Scientist: A glutamine on one of the target's helices meets a tyrosine and a pair of leucines from the binder. The target is a conserved Micromonospora sediminicola protein with a Zn-ribbon-like motif, or possibly one domain of it, and the binder is an 81-residue minibinder.

Target: MTSPHQAALLAAAALVNMTDSEHDHLSDEAALENLLRTIDWWTEADCGLSDLCALRSLRHRLRALWPGSEAVAVSVVNQLLHKFDALPQMVRDGGTENYRLELLAPDGSVAAQLAIRTSMAVADLVQRGELHRLRLCARPECREVMVDLSRNGSKKFCAGRCGNRAAVAAYRARNASSGAVGDICRSGRHPARDIDP

Starting binder: MSFEEFVEKLADILKDNDELKEYYKEREFDNIYGLALKILIKNGVSVEELSKLSFDEIDEDEDNAYDKFVELVDEAIEERQ

Structure prediction before any mutation:
Amino acid sequence: MTSPHQAALLAAAALVNMTDSEHDHLSDEAALENLLRTIDWWTEADCGLSDLCALRSLRHRLRALWPGSEAVAVSVVNQLLHKFDALPQMVRDGGTENYRLELLAPDGSVAAQLAIRTSMAVADLVQRGELHRLRLCARPECREVMVDLSRNGSKKFCAGRCGNRAAVAAYRARNASSGAVGDICRSGRHPARDIDP
Amino acid sequence: MSFEEFVEKLADILKDNDELKEYYKEREFDNIYGLALKILIKNGVSVEELSKLSFDEIDEDEDNAYDKFVELVDEAIEERQ
């Protein structure tokens, strides 16, 4: 069962990992919408192109959380909380009669909600000494970020694909003279700058 | 710290940091931002100063702000050549 903090971190990681490729635009929208629905704190009404653009742009700031040093993470958290005018508000705990205190943005945009909830989850990791759970994939040229929810903090590779690529590279290195260099370790990175001058 | 001051400091540290140079060469500006924060903290810039950075100083439209950030960094580096 995923806690609200874990859900926010996973949503942030998924957002940071989205590509900016025009080819992926529609499939990325569907994946993002599915993720936001599973978080159960987002209303689906009026999630339009501007909301998706705001979320994609937020990605550039959120990426600095990985692999954040504590001081970097605190700086970014404070930047985000200031950006979105995070205010404490008493809200009704979903499915109960109890109220709790939460930080919310005044205008309630999807980007603001994600930024604030991610910031609170990161603050919790900092306070628990668990910021190392915000990891980059162990494959050197992979851009993928991940949240290590394993008991021992031992997850090394994103989504399994990079684990497979590392295993294939090791196999080829043992069995090939030299011809596999460069072809095996293709980065999943797709910097927006290379496409948009 | 103002966003303009951040960009100037980023351009200064880029001259002497191989990892930052590599990110710049590969146009990995998301990685540049985070690494620049880390280096500036190591060099004595306080968390309080960095907490005040705001892309809204460049443009309240987040897509425009990112593009302008890239342009500002390119200009600051060119000025130092």
């Amino acid at each position: 069962m995923t806690s609200p903090h874990q859900a926010a971190l996973l949503a942030a990681a998924a957002l940071v990992n989205m590509t900016d490729s025009e080819h992926d635009h529609l499939s990325d929208e569907a994946a993002l919408e599915n993720l936001l629905r599973t978080i159960d704190w987002w209303t689906e009404a009026d999630c339009g192109l501007s909301d998706l653009c705001a979320l994609r742009s937020l990605r550039h700031r959120l990426r600095a959380l990985w692999p954040g040093s504590e001081a970097v993470a605190v700086s970014v958290v404070n930047q985000l909380l200031h950006k979105f005018d995070a205010l404490p508000q008493m809200v009704r705990d979903g499915g109960t009669e109890n109220y709790r205190l939460e930080l919310l943005a005044p205008d309630g945009s999807v980007a603001a909600q994600l930024a604030i909830r991610t910031s609170m989850a990161v603050a919790d990791l900092v306070q628990r000494g668990e910021l190392h759970r915000l990891r980059l994939c162990a494959r050197p040229e992979c851009r993928e970020v991940m949240v290590d929810l394993s008991r021992n903090g031992s997850k090394k590779f994103c989504a399994g694909r990079c684990g497979n690529r590392a295993a294939v590279a090791a196999y080829r290195a043992r069995n090939a003279s030299s011809g596999a260099v460069g072809d095996i370790c293709r980065s999943g990175r797709h910097p927006a700058r290379d496409i948009d001058p | 710290m103002s966003f303009e001051e951040f960009v100037e400091k980023l351009a200064d540290i880029l001259k002497d940091n191989d990892e930052l140079k590599e990110y710049y060469k590969e146009r990995e500006f998301d990685n540049i931002y985070g690494l620049a924060l880390k280096i500036l903290i190591k060099n004595g810039v306080s968390v309080e100063e960095l907490s005040k950075l705001s892309f809204d100083e460049i443009d309240e439209d987040e897509d425009n702000a990112y593009d302008k950030f890239v342009e500002l960094v390119d200009e600051a580096i060119e000025e130092r050549q």

Colleague: That glutamine is Q79, with hydrophobic A71, V72 and V74 nearby and basic R61, R63 and K83 elsewhere in the site. Every structure and outcome here is computed, and none is measured.

Scientist: The binder's L37, in helix 3, rests on the target's V72, and its loop residue L53 lies against Q79. What do L37P and L53F do together?

Colleague: Predicted binding is much weaker, and no reliable pose emerges. Proline probably disrupts the helix, and phenylalanine may fit poorly beside Q79, but their effects cannot be separated.

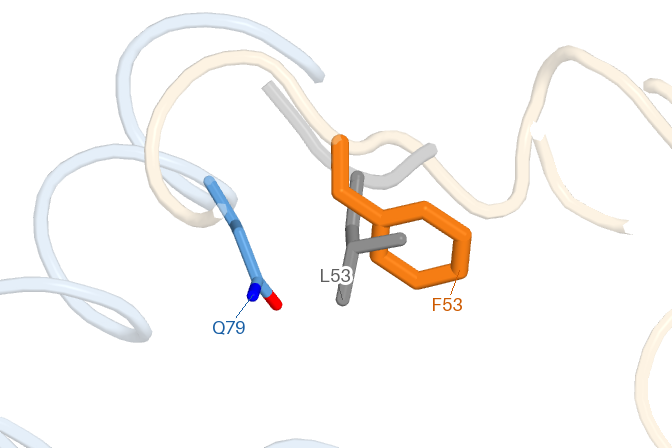
L53F beside Q79, overlaid on the parent's pose, with the old side chain gray, the new one orange and target residues blue. Throughout, dashed lines are the polar contacts of just the one model drawn; the description keeps to bonds found in a majority of the models.

Scientist: V47, in binder helix 4, contacts the target's A71 and V74. How does V47L fare?

Colleague: The modelled interface deteriorates sharply. Leucine keeps A71 but loses V74, and the binder's D56 stops packing against the target's K83. Since both side chains are hydrophobic, shape is the likely issue.

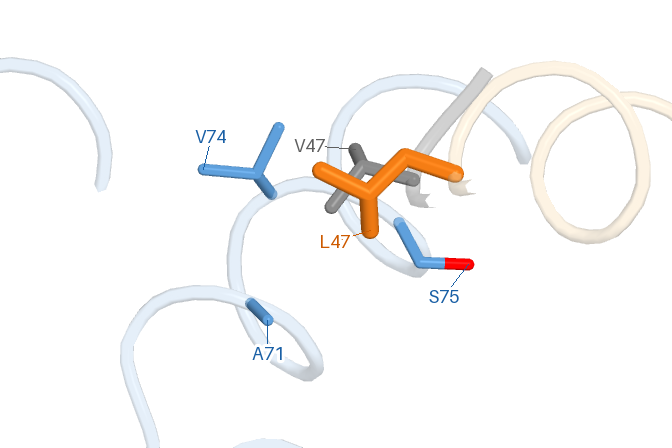
V47L with the target's A71, V74 and S75.

Scientist: The next design pairs L53K with E62D. L53 touches Q79, while the binder's E62, in helix 5, lies against the target's S57 and forms a salt bridge with K83.

Colleague: That pair is expected to hurt badly, leaving the binder's placement uncertain. Lysine brings positive charge near K83, and aspartate shortens the acid's reach. Either could be responsible.

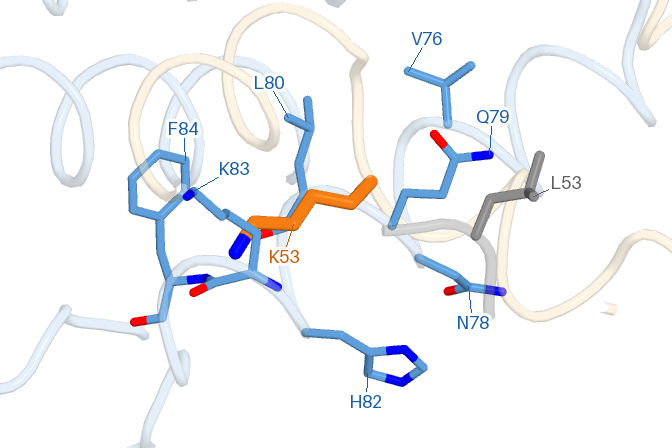
L53K overlaid on the parent's pose, with target residues including Q79, H82 and K83.

Scientist: The binder's S51, in helix 4, sits against the target's N78 and hydrogen-bonds to it. What about S51N?

Colleague: Predicted binding is far weaker, with no dependable pose. Asparagine can also form hydrogen bonds, so I infer that serine's small size and geometry matter here.

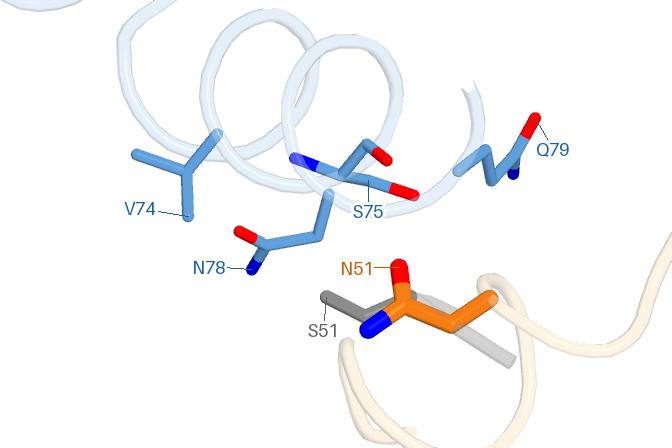
S51N with the target's V74, S75, N78 and Q79.

Scientist: And E26Q with I41K? The binder's E26 only grazes the target's R189, while I41 covers A71 and V72.

Colleague: The modelled interface deteriorates so far that no convincing arrangement remains. Putting a charge on a hydrophobic patch is a plausible cause, though E26Q could contribute.

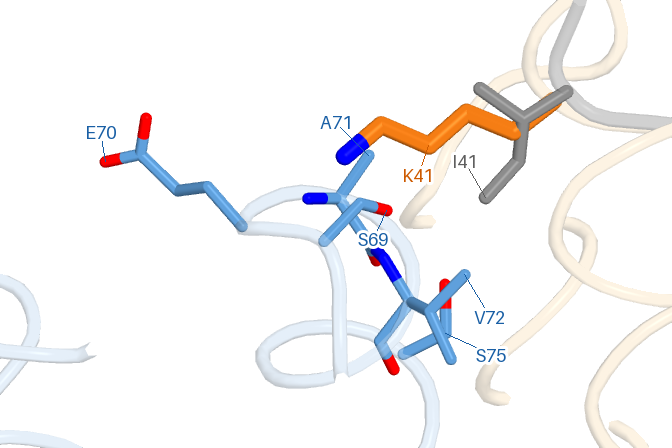
I41K overlaid on the parent's pose, with target residues including A71, V72 and S75.

Scientist: The binder's G34 brushes the target's A64 and V72, and its E60 brushes K83. What happens with G34W and E60D?

Colleague: Together they are expected to hurt severely, and the pose is unresolved. Glycine may let helix 3 approach closely where tryptophan cannot fit, but this design does not isolate it.

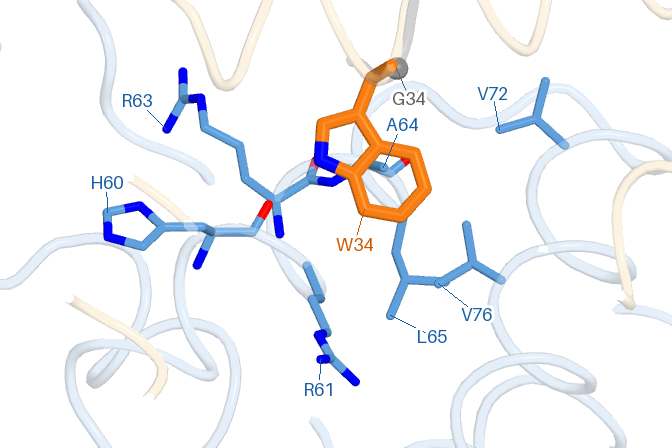
G34W overlaid on the parent's pose, with target residues including A64, V72 and V76.

Scientist: Now take E62T with V70Q. E62 has its S57 contact and K83 salt bridge, and the binder's V70 has no lasting contact with the target.

Colleague: Predicted binding is essentially unchanged, so the parent sequence stays. T62 keeps S57 and loses K83, Q70 makes no stable contact, and the pose shifts. The binder's N31 trades its hydrogen bond to R63 for one to the target's W66 backbone. Its D59 touches and hydrogen-bonds to S57, while its D30 stops packing against H60 and R63. The gains may offset the losses.

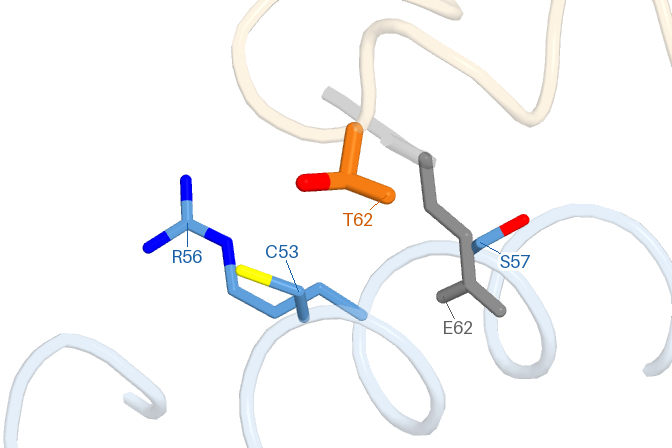
E62T with the target's C53, R56 and S57, the old binder overlaid on the new pose.

Scientist: What of V47A plus D56N? V47 spans A71 and V74, and the binder's loop residue D56 leans on K83 and forms a salt bridge with it.

Colleague: The modelled interface deteriorates greatly. A47 keeps A71 and gains a backbone hydrogen bond to the target's S75, but loses V74. N56 hardly reaches K83. Lost hydrophobic coverage and lost charge pairing could both matter.

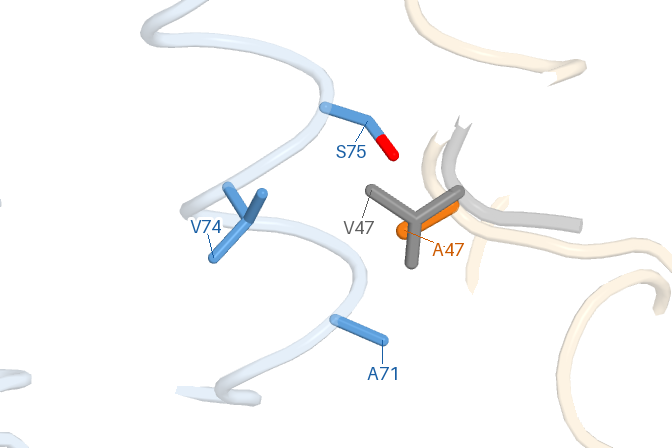
V47A with the target's A71, V74 and S75.

Scientist: S51P replaces the serine that hydrogen-bonds to N78. How does that go?

Colleague: It is expected to hurt a great deal, and the binder finds no credible pose. Proline lacks the hydroxyl and can distort a helix. As with asparagine, the close fit to N78 is probably lost.

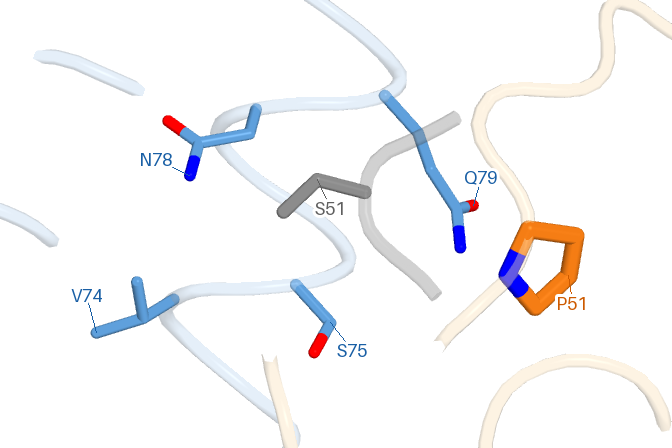
S51P overlaid on the parent's pose, with the target's V74, S75, N78 and Q79.

Scientist: The binder's K42, in helix 3, has no persistent target contact. What does K42E do?

Colleague: Predicted binding is stronger, and this design becomes the parent sequence. E42 has no persistent contact either, so contacts do not explain the gain. Extra negative charge might suit the site's basic residues from a distance.

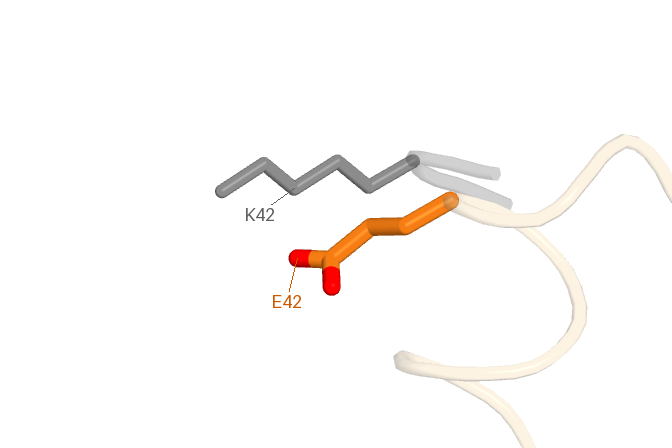
K42E, with no target residue close enough to be drawn.

Scientist: With E42 in place, what about L53Y, at the leucine lying against Q79?

Colleague: The modelled interface deteriorates markedly. Tyrosine holds no stable target contact. The binder's E62 also loses its packing against K83 and a salt bridge it makes to R61 in this parent sequence. Together with the phenylalanine and lysine designs, this suggests the loop fits best with leucine's compact, aliphatic shape.

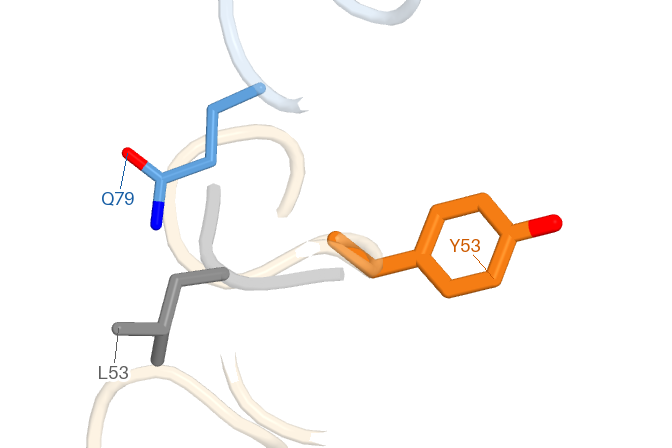
L53Y with the target's Q79.

Scientist: Another design combines V47I, at the A71 and V74 contact, with N64W, at a binder position that has no steady partner on the target.

Colleague: Predicted binding is weaker, though the drop is smaller than with the other V47 designs. Isoleucine keeps both contacts, W64 gains no lasting one, and the pose shifts. Branching like valine's may preserve the V74 contact, but the contacts do not show which mutation causes the decline.

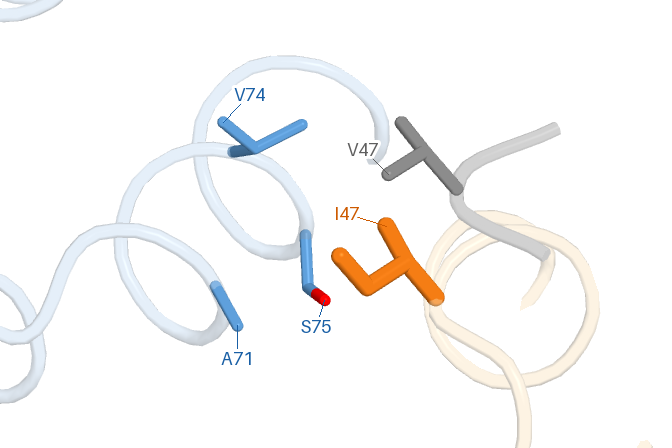
V47I with the target's A71, V74 and S75.

Scientist: How about N31D with D63S? The binder's N31 hydrogen-bonds to the target's R63, and the binder's D63 only skims C53 in the parent sequence.

Colleague: The modelled interface improves, and both mutations join the parent sequence. D31 forms salt bridges with the target's R63 and R143. S63 lightly touches S57, and E62 stops packing against K83 but keeps that salt bridge. An acid between arginines is an appealing explanation, although D63S may share the credit.

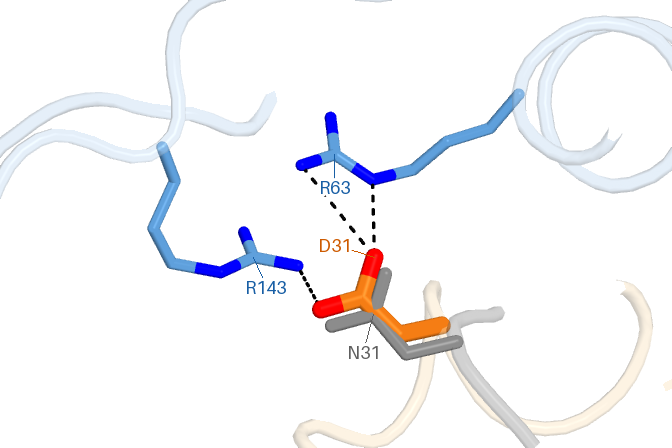
N31D with the target's R63 and R143.

Scientist: E62 now has a backbone hydrogen bond to S57 alongside its K83 salt bridge. What does E62N do?

Colleague: It is expected to hurt considerably. The backbone bond survives and the binder's S63 settles against C53, but the salt bridge disappears. That charge pair probably matters in this pose. The E62T design loses it without a net cost, but in a shifted pose with other contacts.

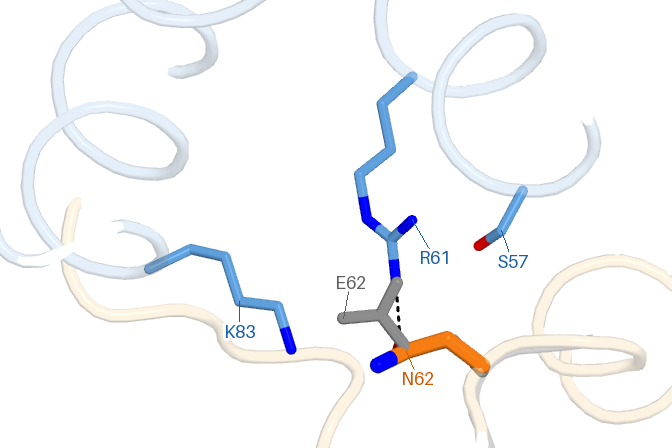
E62N with the target's S57, R61 and K83.

Scientist: And S51L with E62D, changing the serine bonded to N78 and the glutamate bonded to S57 and K83?

Colleague: Predicted binding is much weaker, without a trustworthy pose. Leucine is bulkier than serine and lacks its hydroxyl, while aspartate may fall short of K83. The other S51 designs make the leucine suspect, but neither mutation is isolated.

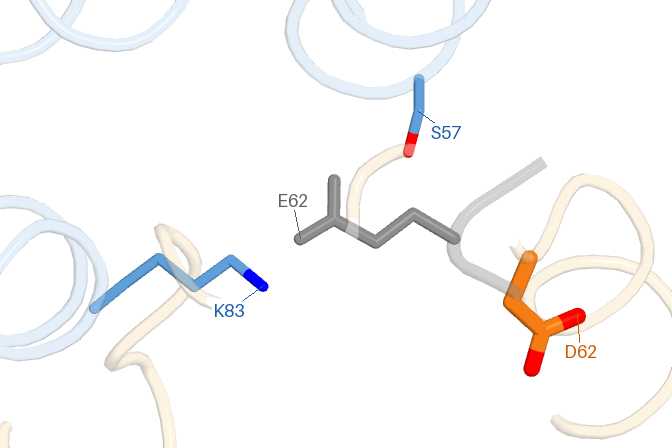
E62D overlaid on the parent's pose, with the target's S57 and K83.

Scientist: The binder's Y33, in helix 3, hydrogen-bonds to Q79. What follows from Y33A?

Colleague: The modelled interface deteriorates drastically, and no well-defined pose remains. Alanine removes both hydroxyl and ring, so the cost could come from the hydrogen bond, the lost bulk or both.

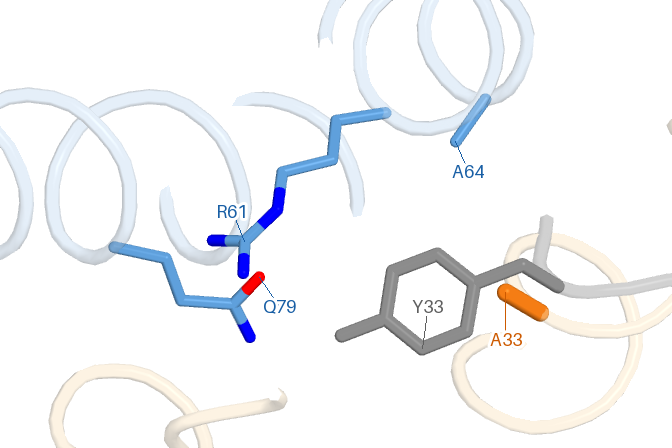
Y33A with the target's R61, A64 and Q79.

Scientist: Which design is best overall?

Colleague: The one carrying N31D, K42E and D63S. Its modelled interface is confident, and its predicted binding is far stronger than the starting binder's.

Final binder: MSFEEFVEKLADILKDNDELKEYYKEREFDDIYGLALKILIENGVSVEELSKLSFDEIDEDESNAYDKFVELVDEAIEERQ

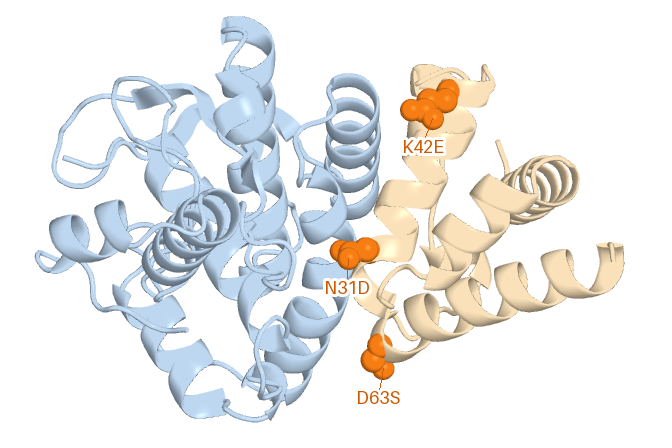
The whole final complex, with the target pale blue, the binder pale orange and side chains that differ from the start as orange spheres.

Scientist: So what does this target want from a binder?

Colleague: The predictions favor Y33 and L53 at the target's Q79, and small, polar S51 at N78. They favor aliphatic L37, I41 and V47 over the A71, V72 and V74 patch, with valine the best of those tried at 47. Acids suit the basic residues: D31 for R63 and R143, and D56 and E62 for K83. E42 is favored without direct contact. The support for L37, I41, D31 and D56 is less certain, since each changes only alongside another mutation. The binder's F29, D30 and Y66 also meet H60, and F55 meets R61, though those positions are untested.

The predictions discourage helix prolines, larger residues at 51 or 53, trimming Y33 and, in this pose, neutralizing E62. More tentatively, they argue against bulk at G34 and charge on the hydrophobic patch.